# A minibinder against a Chloroflexota ester cyclase

The surface that the binder covered on this ester cyclase, from a Chloroflexota bacterium, was a patchwork of loops and short helical stretches. It was largely nonpolar, with exposed backbone and a few charged side chains. Every structure and binding outcome described here was computed, and none was measured.

Target sequence: MAITSAEMKLRQSREATIREHIDAENHHDPDRAVATFSSYQASYDVPSMGEAGQPADANAVRAMWVGIITAFPDIHIEPGPLYHGDNHVFMEVQMTGTQQADFAGIPATGRSFDARVACLYEFEEDQLVCERVYFDFAGIMRQLGVLPM

Starting binder, a helical minibinder of 76 residues: GEEEKLRIRFIVGVLAAHPEIITEESLDRLEARVAAAFGPERARELRRRLEELVRAYRRGEDLTAPRRAALDVVRN

Computed backbone of the complex, before any changes:
């Protein structure tokens, strides 16, 4: 069905937020990335990482990203197309990085990973409130040599 | 500081979710960091809880309780 002018403007605002969010992540700027979330809720839900994947405030989200970029200082997120729903935007990305420091108590491996990652951005109107992230954790660990192939 | 405590909680969360990646070396490294941030008593308790979790994992037992126990050590 036809998209209204108001809905098109909402989609454009959501896309701008997501693009700014990913650009901040690719520049390894956690404060800038956190700033793209709403003032009342900044959160992630990464089911493959249990409670570690569920930071629920700005400080916890920031700390998660600092840990990731410290361990993978070349982490890069290559975005794909955006697909809009009523209160969410879906995108698959390709994520790459090389482990050059301890991650979760695992000593630096010096090895790289390359993984397809599904991202679901939850919005309340034009405000980003949560990013849900789905990927093959064991597959990444195998590429890093932490788990056997 | 408070940022290091958050980083440690993240690390413990990942290890609790994935006991298959826990090694003796990772426990040694984590114990040193936890002792510096939370004190030696908490560090020894966390090590015990993670070792219990690894044993439960190897025996194919339910991991709900041992996961919670490890996470609680560093929660506050």
């Amino acid at each position: 069905m036809a998209i209204t002018s108001a809905e098109m403007k909402l989609r454009q605002s959501r896309e701008a937020t997501i693009r700014e969010h990913i650009d901040a992540e690719n520049h390894h700027d956690p404060d800038r990335a956190v700033a793209t979330f709403s003032s009342y809720q900044a959160s992630y839900d990464v089911p493959s990482m249990g409670e570690a994947g569920q930071p629920a405030d700005a400080n916890a989200v920031r700390a998660m990203w600092v840990g990731i970029i410290t361990a993978f200082p070349d982490i890069h997120i290559e975005p794909g197309p955006l697909y809009h729903g009523d209160n969410h935007v879906f995108m698959e990305v390709q994520m790459t990085g090389t482990q050059q420091a301890d991650f979760a108590g695992i000593p630096a491996t010096g090895r790289s990973f390359d993984a397809r990652v599904a991202c679901l951005y939850e919005f309340e109107e034009d405000q980003l409130v949560c990013e849900r992230v789905y990927f093959d954790f064991a597959g990444i660990m195998r590429q890093l040599g932490v788990l056997p192939m | 500081g408070e940022e290091e405590k958050l980083r440690i909680r993240f690390i413990v969360g990942v290890l609790a979710a994935h006991p298959e990646i826990i090694t003796e070396e990772s426990l040694d490294r984590l114990e040193a960091r936890v002792a510096a941030a939370f004190g030696p008593e908490r560090a020894r308790e966390l090590r015990r809880r993670l070792e219990e979790l690894v044993r439960a994992y190897r025996r194919g037992e339910d991991l709900t309780a041992p996961r919670r126990a490890a996470l609680d050590v560093v929660r506050n």

On the target, the site took in the stretch from Ser48 to Ala52, the loop from Asp102 to Pro107, and a hydrophobic patch around Phe137, Val146 and Leu147. The binder laid its first helix and the following loop across this surface, with further contacts from helices 2 and 4. Each variant was made from, and compared with, the best design up to that point, called the parent.

## 1. L15W

By the model's reckoning, the L15W variant was a far stronger binder than the starting design. Leu15, in helix 1, had only grazed target Ala104, whereas tryptophan hydrogen-bonded to that residue's backbone. The indole NH, a donor that leucine lacks, probably helped fix the helix against the loop. Binder Phe10 and Ile11 also gained packing on target Ala104 and Gly105, respectively, although other contacts with Asp102, Ile106 and Pro107 of that loop were lost. L15W was carried forward.

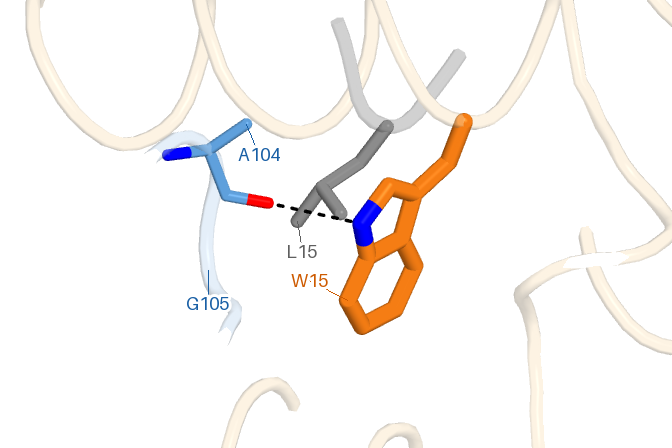
L15W beside target Ala104 and Gly105, with the old side chain in gray, the new one in orange and target residues in blue. Each close-up shows one of several predicted models, with close polar atoms joined by dashes; a bond that most other predictions lack is treated as absent in the text.

## 2. I11Y

I11Y was a large predicted loss for binding. Ile11, in helix 1, had rested on target Ala104 and Gly105; tyrosine met Phe103 and Ala104 instead. Binder Phe10 and Val14 both lost Ala104, despite some new packing elsewhere, which suggested that the ring fitted poorly against the loop. The parent was kept.

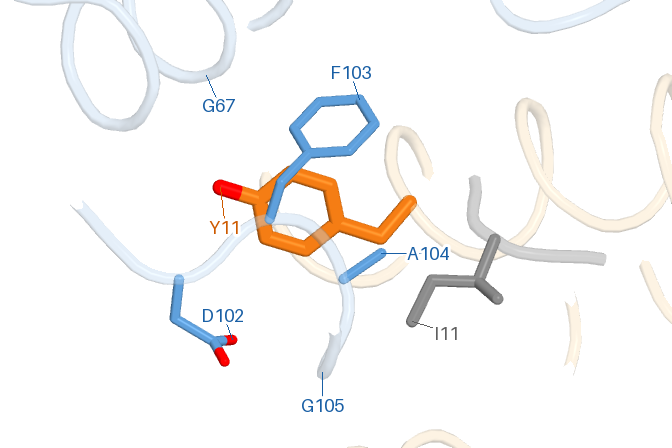
I11Y with target Gly67 and Asp102 through Gly105.

## 3. W15F and H18A

The W15F/H18A mutant looked like a long step backward in predicted binding. In the parent, Trp15 had hydrogen-bonded to the backbone of target Ala104, and His18, in the loop after helix 1, to that of Ser48. Neither replacement side chain could make such a bond. The binder adopted a different pose, with Phe15 on target Glu51 and Ala52 and Ala18 on target Ala63. The mutations' separate effects were unresolved, and neither was kept.

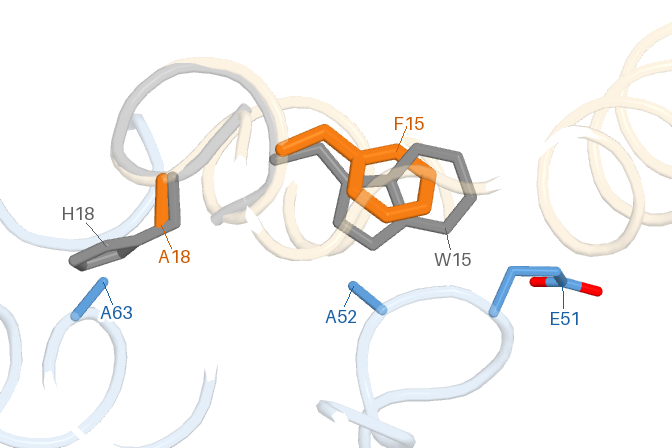
W15F and H18A with target Glu51, Ala52 and Ala63, the old binder overlaid on the new pose.

## 4. W15L and V34A

The model rated the W15L/V34A variant a far weaker binder than the parent. It could not be placed reliably on the target, so there were no new contacts to interpret. Val34, in helix 2, had made no consistent target contact, which made removal of Trp15 the likelier cause, though this pair could not establish that. Both mutations were dropped.

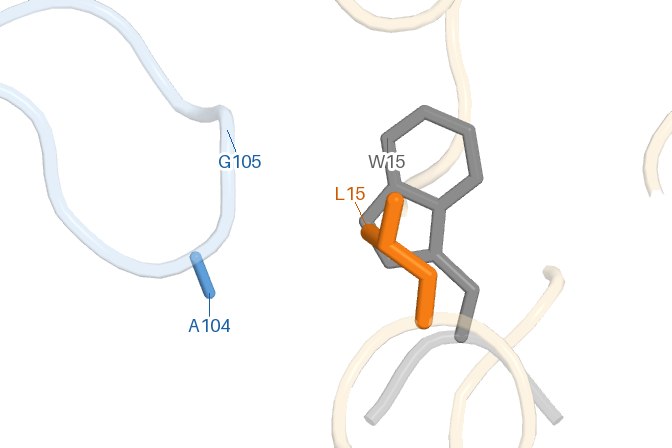
W15L near target Ala104 and Gly105.

## 5. H18N

H18N was a large gain for predicted binding. Like histidine, asparagine hydrogen-bonded to the backbone of target Ser48 and lay against Phe137. It gave up packing on Ser48, while binder Ala17 gained contact with target Met49. The amide may have sat more comfortably here than the rigid ring, but such small contact changes did not explain the size of the effect. H18N joined L15W in the parent.

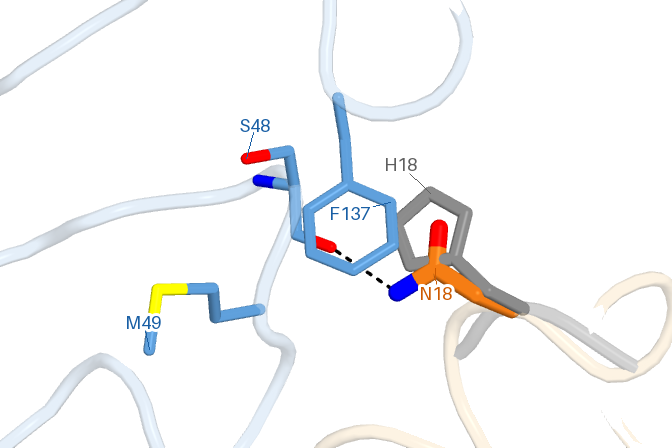
H18N with target Ser48, Met49 and Phe137.

## 6. S26L and V34A

The S26L/V34A mutant looked like a clear improvement in the predictions. Ser26, in helix 2, had had no lasting contact with the target, whereas leucine reached target Ile106. Position 34 stayed out of the interface. Burying two aliphatic side chains against each other was a plausible source of the gain, although S26L was not tested alone. Both mutations were carried forward.

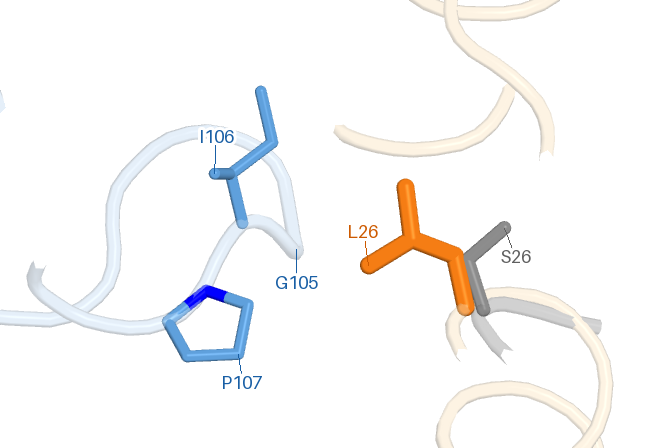
S26L beside target Gly105, Ile106 and Pro107.

## 7. A17R

By the model's estimate, the A17R variant bound about as well as the parent. Ala17, at the end of helix 1, had touched target Met49. Arginine stretched along Ser48, Met49 and Gly50 and hydrogen-bonded to the backbone of target Pro47. The cost of ordering a long, flexible side chain may have offset those additions. Alanine was retained.

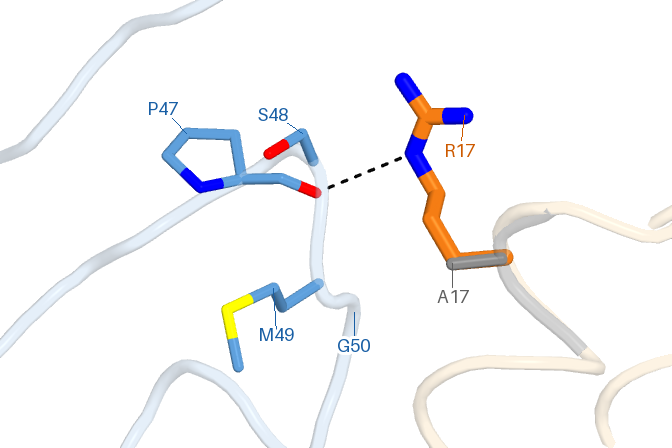
A17R along target Pro47, Ser48, Met49 and Gly50.

## 8. A17L

A17L was predicted to be binding-neutral. Where alanine had packed on target Met49, leucine only brushed Pro47 through Gly50. Binder Phe10 moved from target Met49 and Ala104 toward Glu51, which gained a salt bridge from binder Arg9 and lost contact with binder Leu71. Position 17 seemed to accept larger side chains without profiting from them, and the parent stood.

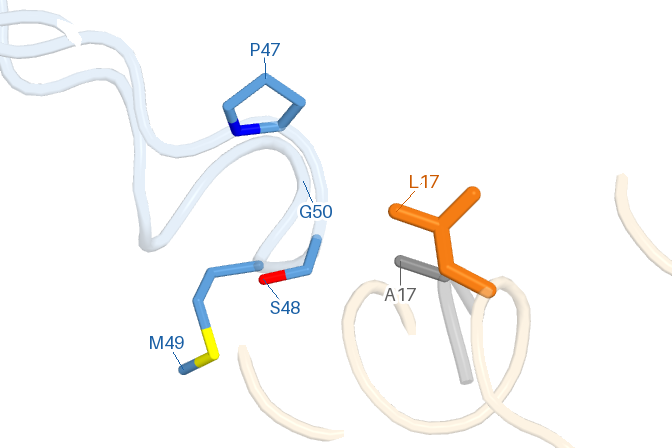
A17L along target Pro47, Ser48, Met49 and Gly50.

## 9. W15L

On its own, the W15L mutant looked like a major setback for modelled binding. Trp15 had hydrogen-bonded to target Ala104 and by now also packed on Gly105; leucine kept only a glancing contact with Ala104. Binder Phe10 lost Ala104 too, and a new bond from binder Arg29 to the Gly105 backbone did not compensate. This mirrored the first variant and supported a role for the indole's donor and broad face. Trp15 stayed.

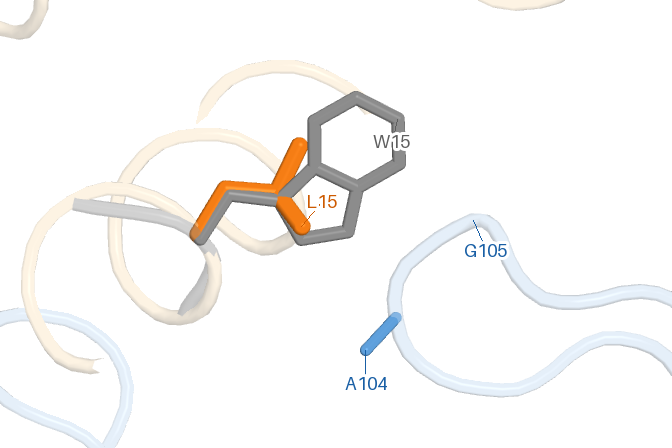
W15L beside target Ala104 and Gly105.

## 10. I11T and N18H

The model judged the I11T/N18H variant a much weaker binder than the parent. Thr11 kept isoleucine's contacts with target Ala104 and Gly105 and added a hydrogen bond to the Gly105 backbone. His18 kept the bond to target Ser48 and the contact with Phe137, and again packed on Ser48. The contacts gave no reason for the loss. Because N18H undid an earlier large gain, threonine could not be judged separately. Neither mutation was kept.

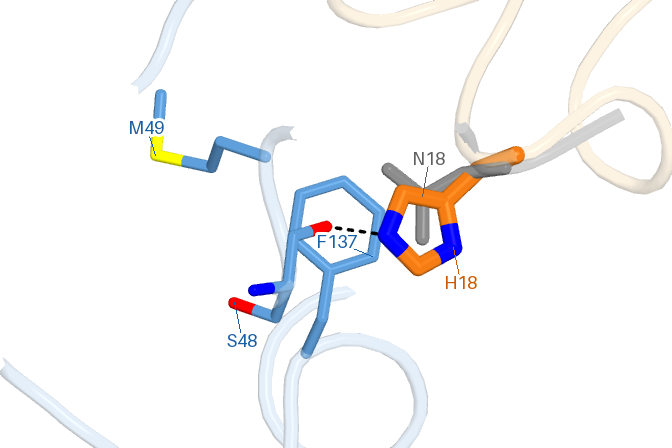
N18H with target Ser48, Met49 and Phe137.

## 11. L71H

L71H was neutral for computed binding. Leu71, in helix 4, had leaned on target Glu51, and histidine preserved that contact while adding a hydrogen bond. An exposed carboxylate is already well satisfied by water, which may be why the bond brought no net benefit. Leucine remained.

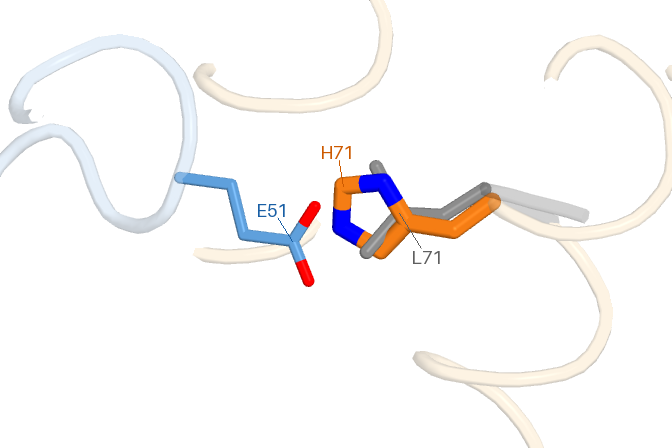
L71H beside target Glu51.

## 12. I11K

The I11K mutant looked like a sharp decline in predicted affinity. Lysine touched the same target residues as isoleucine, Ala104 and Gly105, so the contacts alone did not account for it. It did, however, put a flexible, charged side chain against a nonpolar part of the loop. Together with I11Y, this suggested a preference for a compact hydrophobic residue. Ile11 was kept.

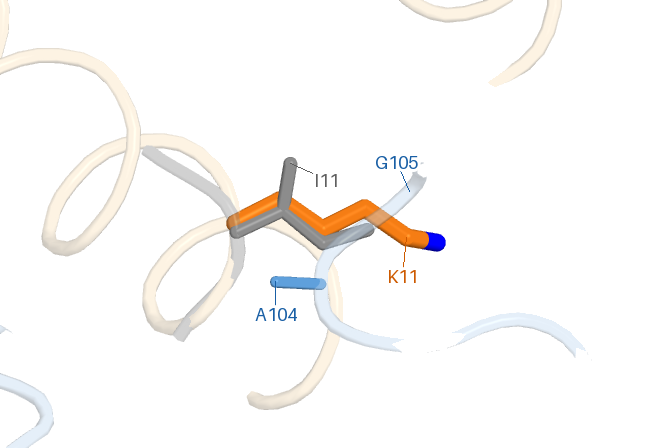
I11K against target Ala104 and Gly105.

## 13. L26Y

By the model's reckoning, the L26Y variant was a weaker binder than the parent. Tyrosine kept leucine's contact with target Ile106 and extended to Pro107. Touching more of the loop did not help, perhaps because a flat ring with a polar tip matched Ile106 less well than a branched aliphatic group. Leu26 stayed.

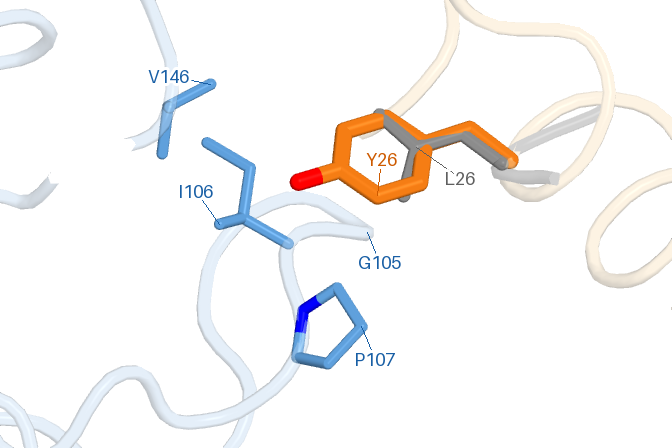
L26Y with target Gly105, Ile106, Pro107 and Val146.

## 14. N18R

N18R made little difference to predicted binding. Arginine still lay on target Phe137 but lacked asparagine's hydrogen bond to Ser48, and binder Leu71 lost target Glu51. The Ser48 bond therefore appeared dispensable, at least with arginine here. Since arginine is large, size alone could not explain histidine's poorer showing either. The parent kept Asn18.

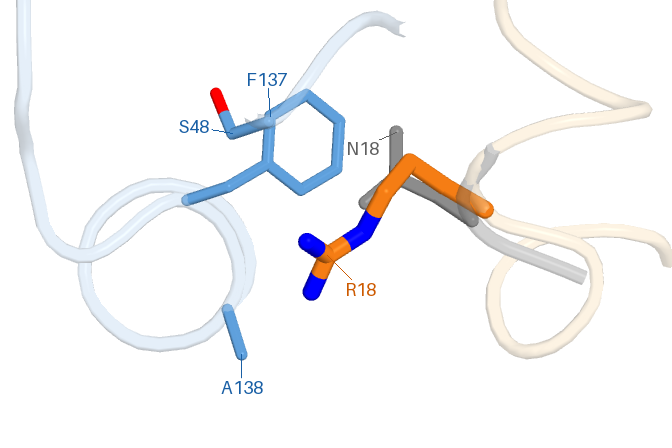
N18R with target Ser48, Phe137 and Ala138.

## 15. E20Y

The E20Y mutant looked like a wash in the model. Glu20, in the loop after helix 1, had rested on target Leu147, and tyrosine covered both Leu147 and Ala138. Meanwhile binder Ile21 lost target Val146, so the ring may simply have redistributed packing over this patch. The mutation was not adopted.

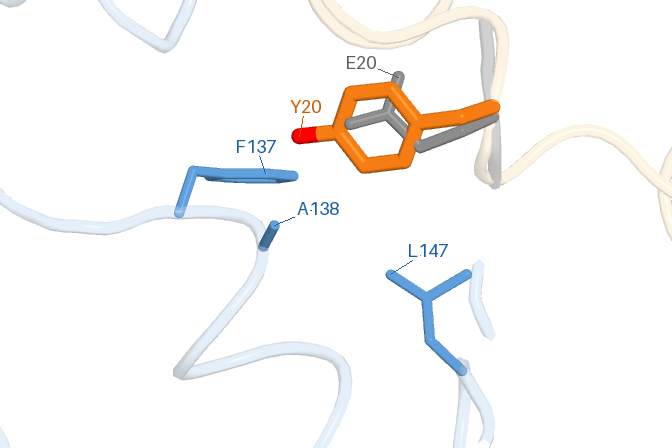
E20Y near target Phe137, Ala138 and Leu147.

## 16. N18Y and R29A

The model made the N18Y/R29A variant a far weaker binder than the parent. Tyr18 preserved the bond to target Ser48 and spread from Phe137 onto Ala138 and Met141, while binder Ile21 lost Phe137 and binder Ala17 lost Met49. In helix 2, shortening Arg29 removed its packing on target Pro107. Crowding by the ring, the missing arginine, or both could have been responsible. Both mutations were discarded.

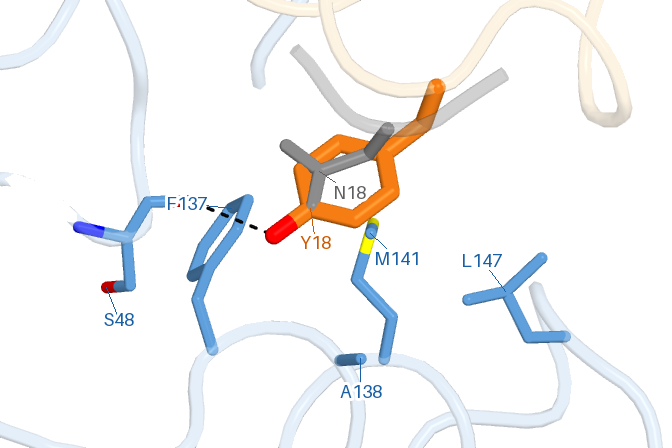
N18Y with target Ser48, Phe137, Ala138, Met141 and Leu147.

## 17. R75L

R75L was a predicted loss for binding. Arg75, near the end of helix 4, had formed a salt bridge with target Glu51, which the uncharged leucine scarcely reached. Binder Arg68 took up a salt bridge with Glu51, but apparently was not an equivalent substitute. Arg75 was retained.

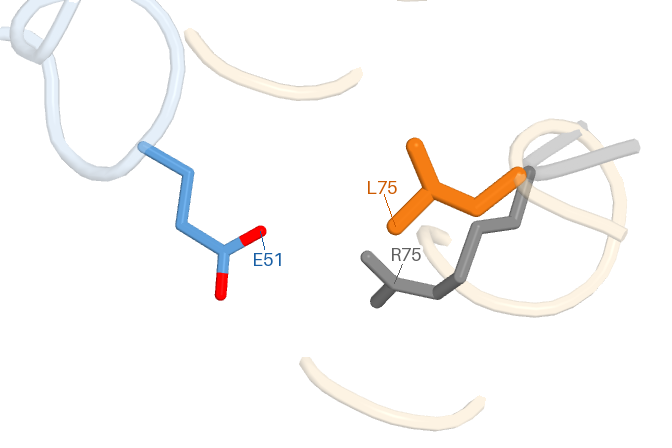
R75L beside target Glu51.

## 18. I21T

The I21T mutant looked like a big step backward in computed binding. Ile21, in the loop after helix 1, had nestled among target Phe137, Met141, Val146 and Leu147. Threonine lost Val146, and binder Ala17, Glu20 and Leu71 also lost contacts. E20Y had shed the Val146 contact without a predicted penalty, so the likelier problem was a smaller, hydroxyl-bearing side chain in a hydrophobic cluster. Ile21 stayed.

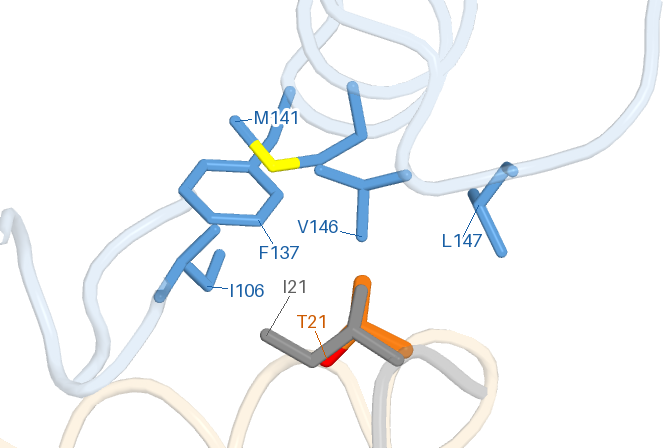
I21T among target Ile106, Phe137, Met141, Val146 and Leu147.

## 19. F10Y and A17Q

By the model's estimate, the F10Y/A17Q variant was about as good a binder as the parent. Phe10, in helix 1, had spanned target Met49, Ala52, Phe103 and Ala104, whereas tyrosine touched Glu51 and Ala52. Gln17 met target Ser48 in place of Met49. Binder Leu71 and Arg75 both left target Glu51, but binder Arg9 formed a salt bridge with it, possibly compensating. Neither mutation was carried forward.

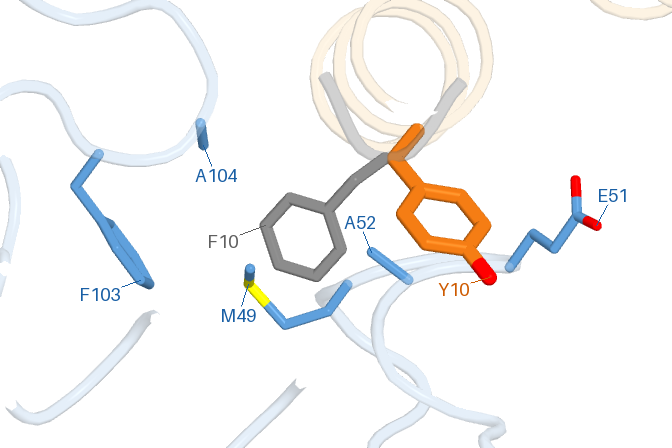
F10Y with target Met49, Glu51, Ala52, Phe103 and Ala104.

## What the target wants from a binder

The best design was variant 6, carrying L15W, H18N, S26L and V34A. It had a confidently modelled interface and was predicted to bind far better than the starting design.

Final sequence: GEEEKLRIRFIVGVWAANPEIITEELLDRLEARAAAAFGPERARELRRRLEELVRAYRRGEDLTAPRRAALDVVRN

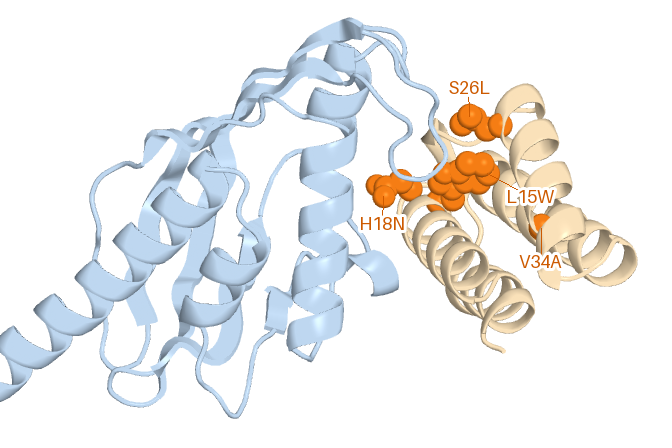
The final complex, with the target in pale blue, the binder in pale orange and side chains that differ from the start as orange spheres.

Against the target's Ala104 and Gly105, the predictions favored tryptophan at binder position 15, bonding to the backbone, and a compact hydrophobic isoleucine at 11. Binder Phe10 and Val14 linked this loop to target Met49. The target's Phe137, Met141, Val146 and Leu147 called for a nonpolar side chain at binder position 21, where isoleucine served, and target Ile106 was better matched by leucine than by tyrosine at 26.

Among polar positions, the predictions favored asparagine at binder position 18, with arginine about equal, and arginine at 75 facing target Glu51. Binder Arg33 paired with target Asp102 in the final model, but was never varied. Positions 17, 20 and 71 tolerated the substitutions tried without predicted gain.

The choices to avoid, according to these predictions, were leucine at 15 or 75, tyrosine or lysine at 11, histidine at 18, threonine at 21 and tyrosine at 26. Extra contacts alone often brought no predicted benefit, and the favored side chains were those whose shape and polarity appeared to suit the patch of target beneath them.